Client: The target is a halobacterial output domain-containing protein from Halorubellus: MNAPSFEPTFDADDGRYHLECSWDGRDQPGLVVIQAVADVLGRDPLDLEPLQATVDVDALTKLLTRHETPSLLVTFEYADATVTIDRSGSVTIDPD

The starting antibody Fv, numbered sequentially along each chain: VH: QVQLVQSGGGVVQPGRSLKLSCLASGYLSPNSWINWVKQRPGRGLEWIGRISPESGRTHYNQDFKDRFTISRDKSKNTLYLQMNSLRPEDTAVYYCARTEFLSPADWGQGTLVTVSS VL: DIQMTQSPSTLSASVGDRVTITCKASENIYFYLSWYQQKPGKAPKLLIYGINYLQTGVPSRFSGSGSGTDFTLTISSLQPDDFATYYCGQTLGGIPTFGQGTKVEVK

Predicted complex (target, then binder):
Amino acid sequence: MNAPSFEPTFDADDGRYHLECSWDGRDQPGLVVIQAVADVLGRDPLDLEPLQATVDVDALTKLLTRHETPSLLVTFEYADATVTIDRSGSVTIDPD
Amino acid sequence: QVQLVQSGGGVVQPGRSLKLSCLASGYLSPNSWINWVKQRPGRGLEWIGRISPESGRTHYNQDFKDRFTISRDKSKNTLYLQMNSLRPEDTAVYYCARTEFLSPADWGQGTLVTVSS
Amino acid sequence: DIQMTQSPSTLSASVGDRVTITCKASENIYFYLSWYQQKPGKAPKLLIYGINYLQTGVPSRFSGSGSGTDFTLTISSLQPDDFATYYCGQTLGGIPTFGQGTKVEVK
């Protein structure tokens, strides 16, 4: 399975970092979140707190990758950032 | 792409010390941590620790922390593994490897250390 | 530390065979799972990270699957270049541990 992009782009209009992905039933959204947050914060991804301490990682994966259902948007705090992620593949990172 | 080129191995007597080198050639992101990994002959892989080339911060496997020290010389783009009070069970190939995608991803070619009388 | 147990320890196969190797973790490791290939005298080569993402340059006959504590590496049609030892590894909590290896050898 080919890797998604992990390089968030800064948007000066909203002051946040954005990443566009495409989820399918085999993707790991949690990995994308960890890599993107680490990149925004300038930290080692393995040095960040475990994502599973913040959200149910398995549930997040199921919500984002299993169906073509109505829009879904999930927002949570992770490390020193606020993460918003949706089923369409949009990931937004707002560092504290 | 970063390439990791290793050096500094050899044959030494028990109780002696060795310092292994891992030269990072090419671009190394400030967020890329370099791991050291041990592989005894015919055995699996055992993580020793890792270091940030940018900050010099380290994390260690507690089994190695009392005899092994990881360091770096930022100006030379080189990571080091200092091994003290060597024992015959330290005979192994030692790898350095860059972390990417939550995994040790790009590996150096390995350096053989033989500890024998 | 999280223990990783592979099976089988050795696997005999012929070119063209479908090969599966399993890895069990002692606790849930989520997506912190990777697979490596190693040939004699060479460094390990990362094949798969995050359970199922293929590293650049790795042939598409390699695939990964699993969740929780149970993970599988599959080679859909074994090629001569695929005879090697395979390791799974995990990095949850920032402390890597590896399986003991599975040697895939000529039948």
């Amino acid at each position: 399975m080919n890797a998604p992009s992990f390089e968030p782009t800064f948007d000066a209009d909203d002051g946040r970092y954005h990443l566009e992905c495409s989820w399918d039933g085999r993707d790991q959204p949690g990995l994308v979140v960890i890599q993107a947050v680490a990149d925004v914060l300038g930290r080692d991804p393995l040095d960040l707190e475990p994502l599973q301490a913040t959200v149910d990682v398995d549930a997040l994966t199921k919500l984002l990758t299993r169906h073509e259902t109505p829009s879904l948007l999930v927002t949570f705090e992770y490390a020193d950032a606020t993460v918003t992620i949706d089923r369409s593949g949009s990931v937004t990172i707002d560092p504290d | 792409q970063v390439q990791l080129v290793q050096s500094g191995g050899g044959v030494v007597q028990p109780g002696r010390s060795l310092k292994l080198s891992c030269l990072a050639s090419g671009y190394l992101s400030p967020n890329s941590w370099i791991n050291w990994v041990k592989q005894r002959p015919g055995r699996g892989l055992e993580w020793i620790g890792r270091i940030s080339p940018e900050s010099g911060r380290t994390h260690y496997n507690q089994d190695f922390k009392d005899r092994f020290t990881i360091s770096r010389d930022k100006s030379k783009n080189t990571l080091y593994l200092q091994m003290n009070s060597l024992r015959p069970e330290d005979t192994a190939v030692y790898y350095c490897a860059r972390t990417e995608f939550l995994s040790p991803a790009d590996w150096g070619q390995g350096t053989l250390v033989t500890v024998s009388s | 530390d999280i223990q990783m147990t592979q099976s089988p320890s050795t696997l005999s196969a012929s070119v063209g065979d479908r090969v599966t190797i399993t890895c069990k973790a002692s606790e849930n490791i989520y997506f912190y799972l990777s697979w490596y290939q190693q040939k004699p005298g060479k460094a390990p080569k990362l094949l798969i990270y995050g359970i199922n993402y293929l590293q650049t340059g790795v042939p598409s006959r390699f695939s990964g699957s699993g969740s929780g504590t149970d993970f599988t590496l599959t080679i859909s049609s074994l090629q001569p270049d695929d005879f090697a030892t395979y390791y799974c590894g995990q990095t949850l909590g920032g402390i890597p541990t590896f399986g003991q290896g599975t040697k895939v050898e000529v039948k």

Consultant: Every structure and binding effect here comes from computational prediction, not laboratory measurement.

Client: How would binding shift with VH Phe101Arg/Pro104Leu?

Consultant: It would probably strengthen, making this variant the parent. In CDR-H3, VH Arg101 keeps phenylalanine's packing on target Phe6 and adds packing and a backbone hydrogen bond with Gln35. VH 104 has no steady contact either way, so arginine's long, polar side chain is the likelier cause.

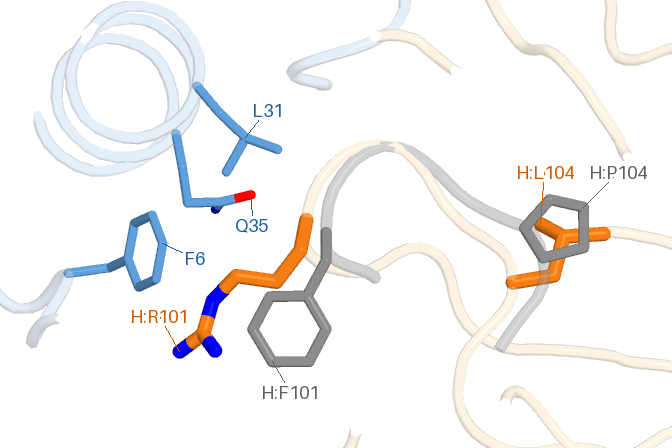
VH Phe101Arg/Pro104Leu near target Phe6 and Gln35, with old side chains gray, new ones orange and target residues blue. Each close-up shows one of several predicted models, with close polar atoms joined by dashes; the text goes by what most predictions agree on, which may be fewer bonds.

Client: True or false: VL Gly50Tyr/Leu54Ile/Gly94Ser would boost affinity.

Consultant: False; predicted affinity falls. VL Tyr50 packs on target Gln28 and Leu31, which glycine only grazes, but VL 54 loses its backbone hydrogen bond to target Met1. The binder shifts, perhaps to accommodate the ring, breaking VH Arg57's salt bridge with target Asp47.

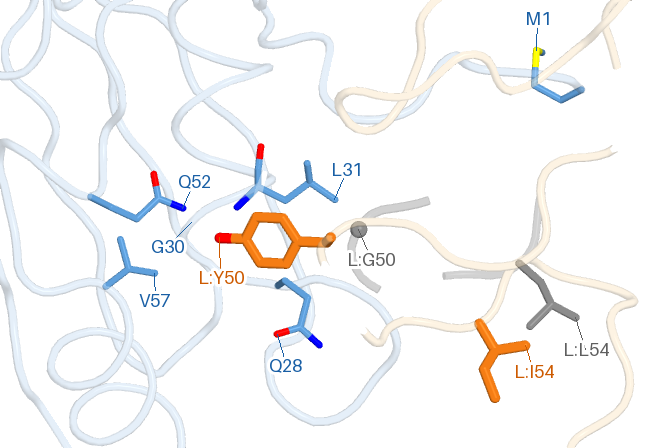
VL Gly50Tyr/Leu54Ile near target Met1, Gln28 and Leu31.

Client: What's the binding outcome of VH Arg101Leu/Leu102Ile?

Consultant: A predicted reduction. VH Leu101 touches target Leu31 and Gln35 but loses Phe6 and the hydrogen bond. VH Ile102 trades target Ile34 and Pro45 for Leu31, keeping Leu46. The pose moves, and either mutation could be responsible.

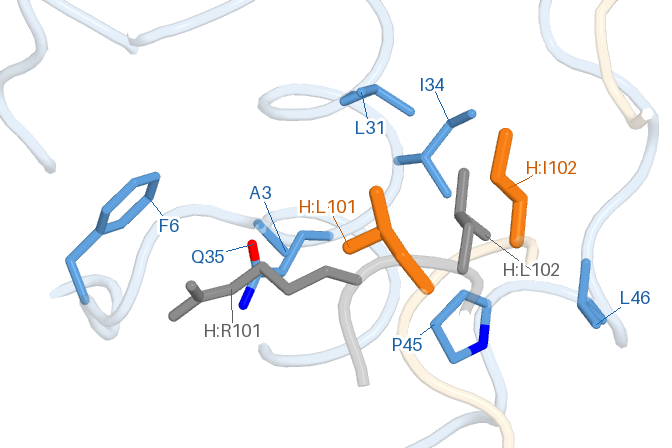
VH Arg101Leu/Leu102Ile near target Phe6, Leu31, Gln35 and Leu46.

Client: Rate VL Tyr32Arg/Leu92His/Gly93Arg as a modification.

Consultant: Very harmful, most likely. In CDR-L1, VL Tyr32 packs on target Ile34, which arginine hardly reaches. VL His92 loses leucine's contact with target Pro50, and VL Arg93 finds no steady partner. Polar groups probably suit these nonpolar surfaces poorly.

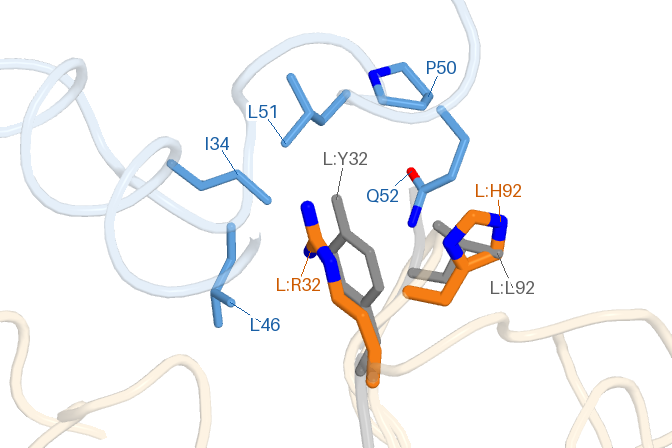
VL Tyr32Arg/Leu92His near target Ile34 and Pro50.

Client: Estimate whether VH Trp33Glu/Arg50Glu improves, impairs or maintains binding.

Consultant: It likely impairs it severely, leaving no reliable pose. In the parent, VH Trp33 rests against target Asp44 and VH Arg50 against Leu46. Two glutamates would plausibly be repelled by target Asp44 and Asp47.

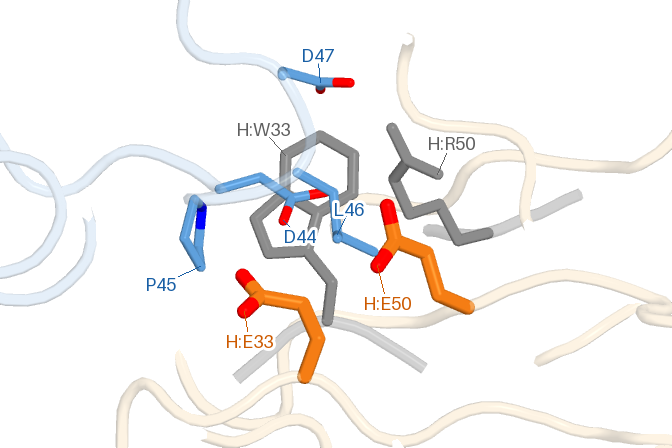
VH Trp33Glu/Arg50Glu near target Asp44, Leu46 and Asp47.

Client: How would binding respond to VL Tyr30Asn/Tyr53Phe?

Consultant: It would probably hold level, so the parent stays. VL Asn30 still touches target Gln52. In CDR-L2, VL Phe53 loses tyrosine's hydrogen bonds to target Asp27 and Gln28 and its packing on Met1 through Pro4, settling along Gly25 through Gln28. New contacts in the shifted pose may compensate.

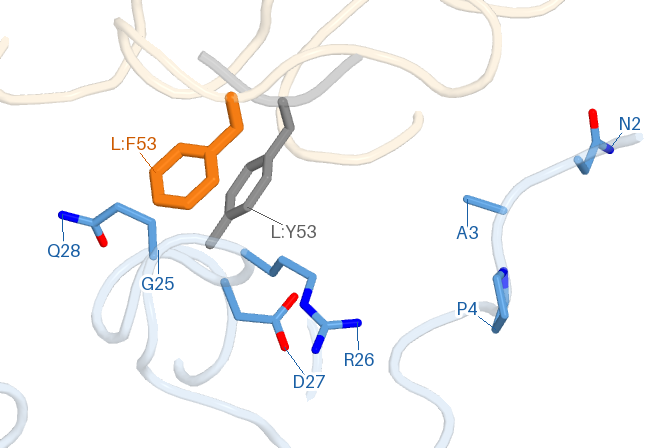
VL Tyr53Phe near target Pro4, Asp27 and Gln28.

Client: True or false: VH Leu102Phe with VL Tyr30Phe would raise affinity.

Consultant: False; predicted affinity drops sharply. VH Phe102 adds target Leu31 and Gln35 to leucine's contacts, and VL Phe30 adds target Val57. VL Tyr32 loses target Ile34, possibly through crowding, but the contacts don't explain so large a fall.

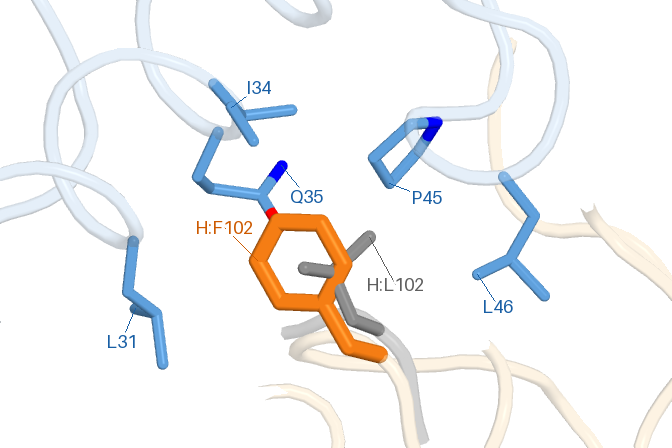
VH Leu102Phe near target Leu31, Ile34, Gln35 and Leu46.

Client: What comes of VL Tyr32Val/Tyr53Asp?

Consultant: A large predicted reduction. VL Val32 no longer reaches target Ile34. VL Asp53 keeps only target Gln28, abandoning the N-terminal residues and Asp27, whose charge may repel it. Both mutations remove broad aromatic surfaces.

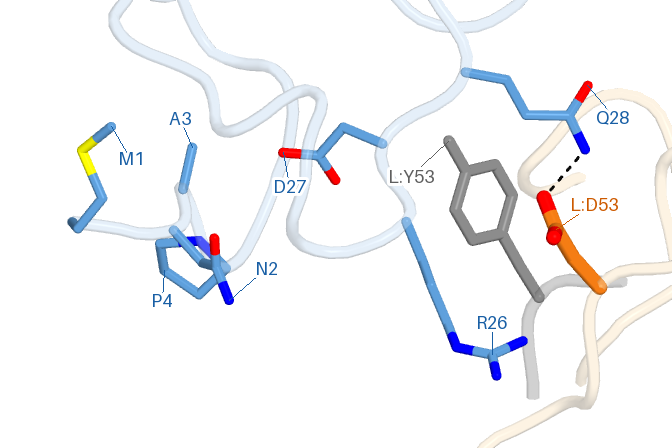
VL Tyr53Asp near target Met1, Asp27 and Gln28.

Client: How do you rate VL Tyr32Arg/Gly50Asn/Thr91Val?

Consultant: Most likely very harmful, with no dependable pose. The parent's VL Tyr32 and Thr91 touch target Ile34 and Leu46 respectively, while VL Gly50 skims target Gln28 and Leu31. Losing the tyrosine is a recurring suspect, though never isolated.

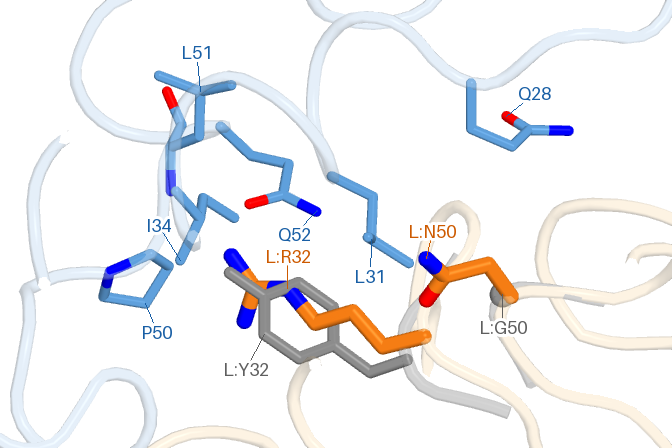
VL Tyr32Arg/Gly50Asn laid onto the parent's pose near target Gln28, Leu31 and Ile34.

Client: Does VH Arg50Phe with VL Tyr30Lys improve, impair or maintain binding?

Consultant: It likely impairs it greatly, and no convincing complex emerges. VH Arg50's positive charge disappears from beside target Leu46 and its acidic neighbours. That may matter more than replacing VL Tyr30 against target Gln52, where asparagine appears tolerable.

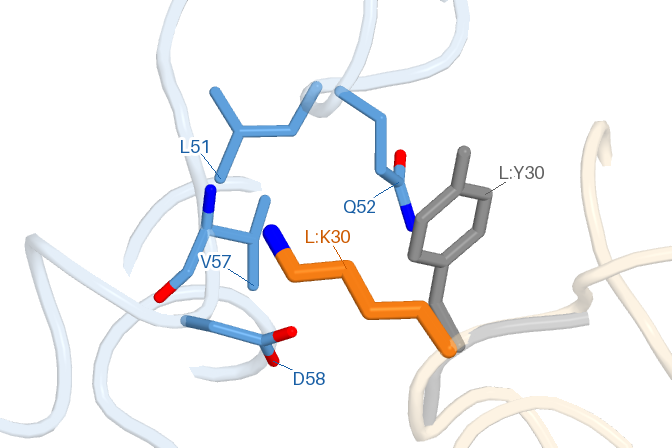
VL Tyr30Lys laid onto the parent's pose near target Gln52 and Val57.

Client: How would binding shift with VH Ser32Thr/Thr99Ser?

Consultant: It would probably strengthen, and this becomes the parent. VH 99 exchanges packing on target Leu46 for a hydrogen bond to Asp44; dropping the methyl may free its hydroxyl to turn. VH 32 has no steady contact before or after, though it could contribute indirectly.

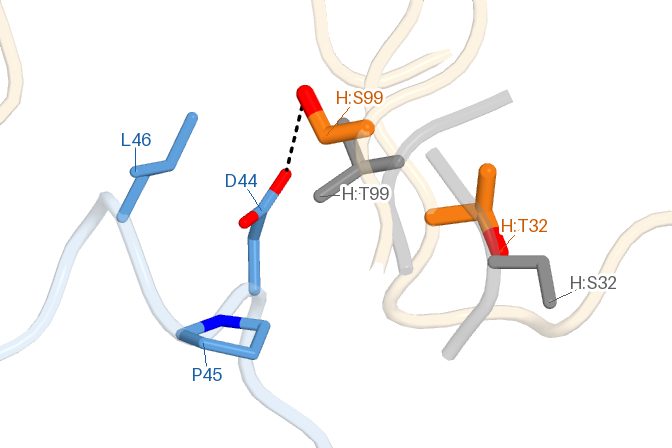
VH Ser32Thr/Thr99Ser near target Asp44 and Leu46.

Client: True or false: VH Leu102Tyr with VL Tyr32His would boost affinity.

Consultant: False; predicted affinity plunges, without a trustworthy pose. VH Leu102 nestles against target Ile34, Pro45 and Leu46, where tyrosine may be too bulky. Histidine could also forfeit VL Tyr32's packing on target Ile34 and its hydrogen bond, in this parent, to Leu51's backbone.

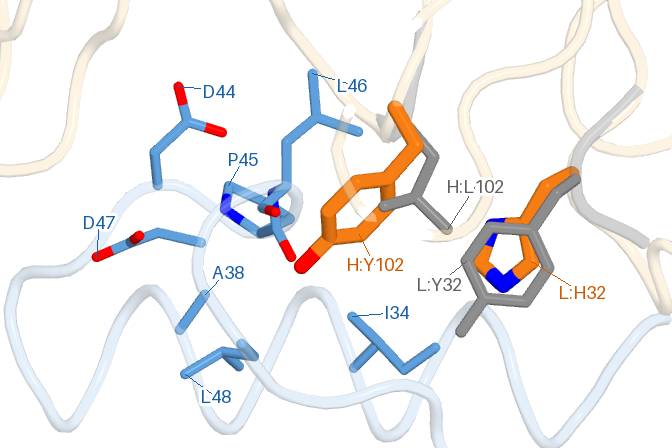
VH Leu102Tyr and VL Tyr32His laid onto the parent's pose near target Ile34, Pro45 and Leu46.

Client: What's the outcome of VH Ser29Pro/Leu102Ile with VL Pro96Gly?

Consultant: A predicted improvement, giving a new parent. VH Ile102 again packs on target Leu31 and Leu46, releasing Ile34 and Pro45. The other two mutations make no steady contact but may alter loop flexibility. VH Arg50 gains a salt bridge with target Asp44, and VL Asn28 a hydrogen bond to target Asp58, although those from VH His59, Ser99 and Arg101 disappear. Since isoleucine also appears in a weaker variant, it can't take the credit alone.

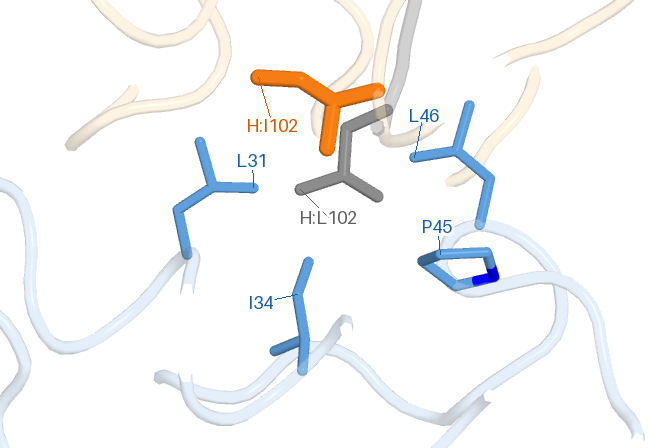
VH Leu102Ile near target Leu31, Ile34, Pro45 and Leu46.

Client: Rate VH Arg101Tyr with VL Thr91Val/Gly94Thr.

Consultant: Very harmful, most likely. VH Tyr101 leaves target Phe6 and Gln35 for the hydrophobic patch of Leu31, Ile34, Pro45 and Leu46, perhaps forcing the accompanying shift in pose. Both CDR-L3 mutations loosen contact with target Leu46.

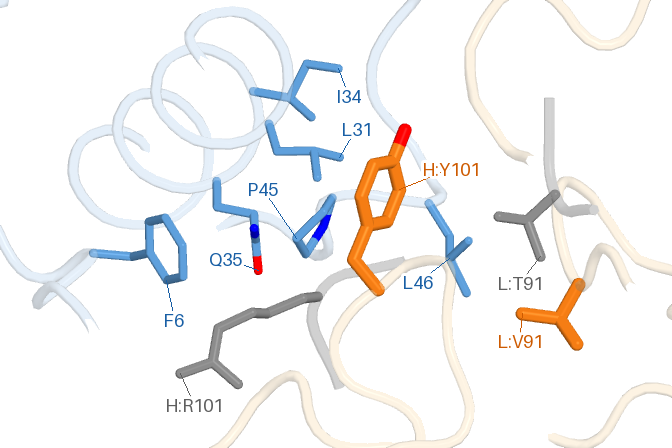
VH Arg101Tyr and VL Thr91Val near target Phe6, Gln35 and Leu46.

Client: Estimate the effect of VH Arg101Gln with VL Tyr32Phe/Asn52Tyr.

Consultant: It likely impairs binding badly, leaving the pose uncertain. The mutations shorten the VH side chain reaching target Phe6 and Gln35, strip VL Tyr32's hydroxyl, and replace VL Asn52, which hydrogen-bonds to the backbones of target Met1 and Arg26. Their effects can't be separated.

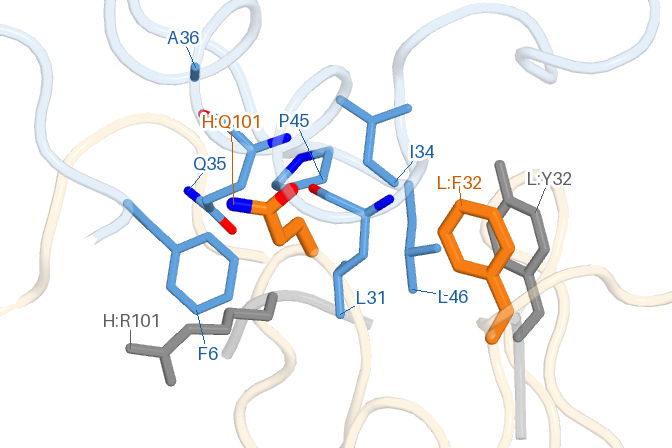
VH Arg101Gln and VL Tyr32Phe laid onto the parent's pose near target Phe6, Ile34 and Gln35.

Client: How would binding change with VH Ile102Trp and VL Tyr30Phe/Phe31Asn?

Consultant: It would likely weaken drastically, with no credible pose. Tryptophan may overfill VH Ile102's space against target Leu31 and Leu46. Asparagine removes the VL Phe31 ring covering target Gly30, Leu31, Ile34 and Val57, and VL 30 loses its hydroxyl near target Asp58.

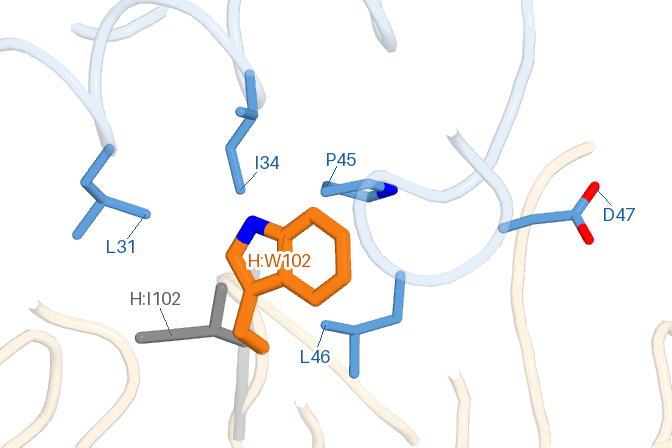
VH Ile102Trp laid onto the parent's pose near target Leu31, Ile34 and Leu46.

Client: True or false: VH Ile102Val with VL Phe31Tyr/Tyr32Phe would raise affinity.

Consultant: False; predicted affinity collapses, and no pose is reliable. These conservative mutations all meet the target's patch around Leu31, Ile34 and Leu46. Valine may underfill it, VL Tyr31 may bury a hydroxyl, and VL Phe32 lacks one that could matter.

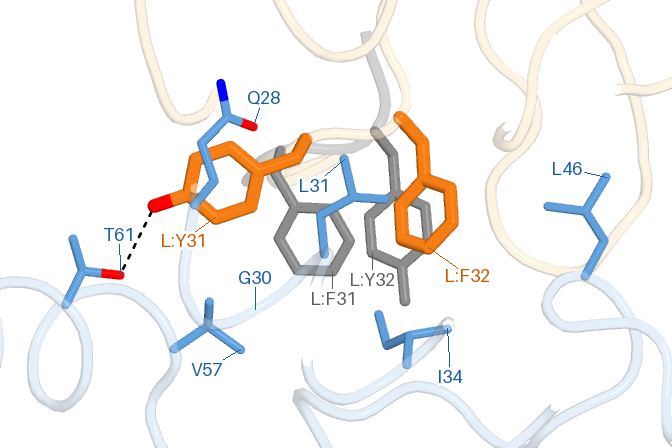
VL Phe31Tyr/Tyr32Phe near target Leu31, Ile34, Leu46 and Val57.

Client: Which design comes out best?

Consultant: The one carrying VH Ser29Pro/Ser32Thr/Thr99Ser/Phe101Arg/Leu102Ile/Pro104Leu and VL Pro96Gly, with a confidently modelled interface and far better predicted binding than the start: VH: QVQLVQSGGGVVQPGRSLKLSCLASGYLPPNTWINWVKQRPGRGLEWIGRISPESGRTHYNQDFKDRFTISRDKSKNTLYLQMNSLRPEDTAVYYCARSERISLADWGQGTLVTVSS VL: DIQMTQSPSTLSASVGDRVTITCKASENIYFYLSWYQQKPGKAPKLLIYGINYLQTGVPSRFSGSGSGTDFTLTISSLQPDDFATYYCGQTLGGIGTFGQGTKVEVK

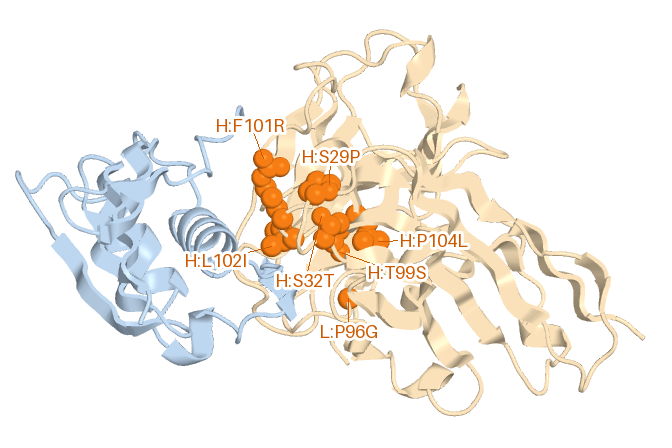
The final complex, with the target pale blue, the binder pale orange and mutated side chains as orange spheres.

Client: What does this target want from a binder?

Consultant: The predictions favor covering its Leu31, Ile34 and Leu46 with VL Phe31, VL Tyr32 and leucine or isoleucine at VH 102. They favor arginine at VH 101, against target Phe6 and Gln35, and VH Trp33, Arg50 and Arg57 facing target Asp44 and Asp47. VL Asn52 and Leu54 hold the target's N-terminus through backbone hydrogen bonds, beside an aromatic ring at VL 53.

They argue against acidic residues near the target's aspartates, aromatics at VH 102, enlarging VL Gly50 and replacing VL Tyr32. Because every variant combines mutations, each preference remains an inference.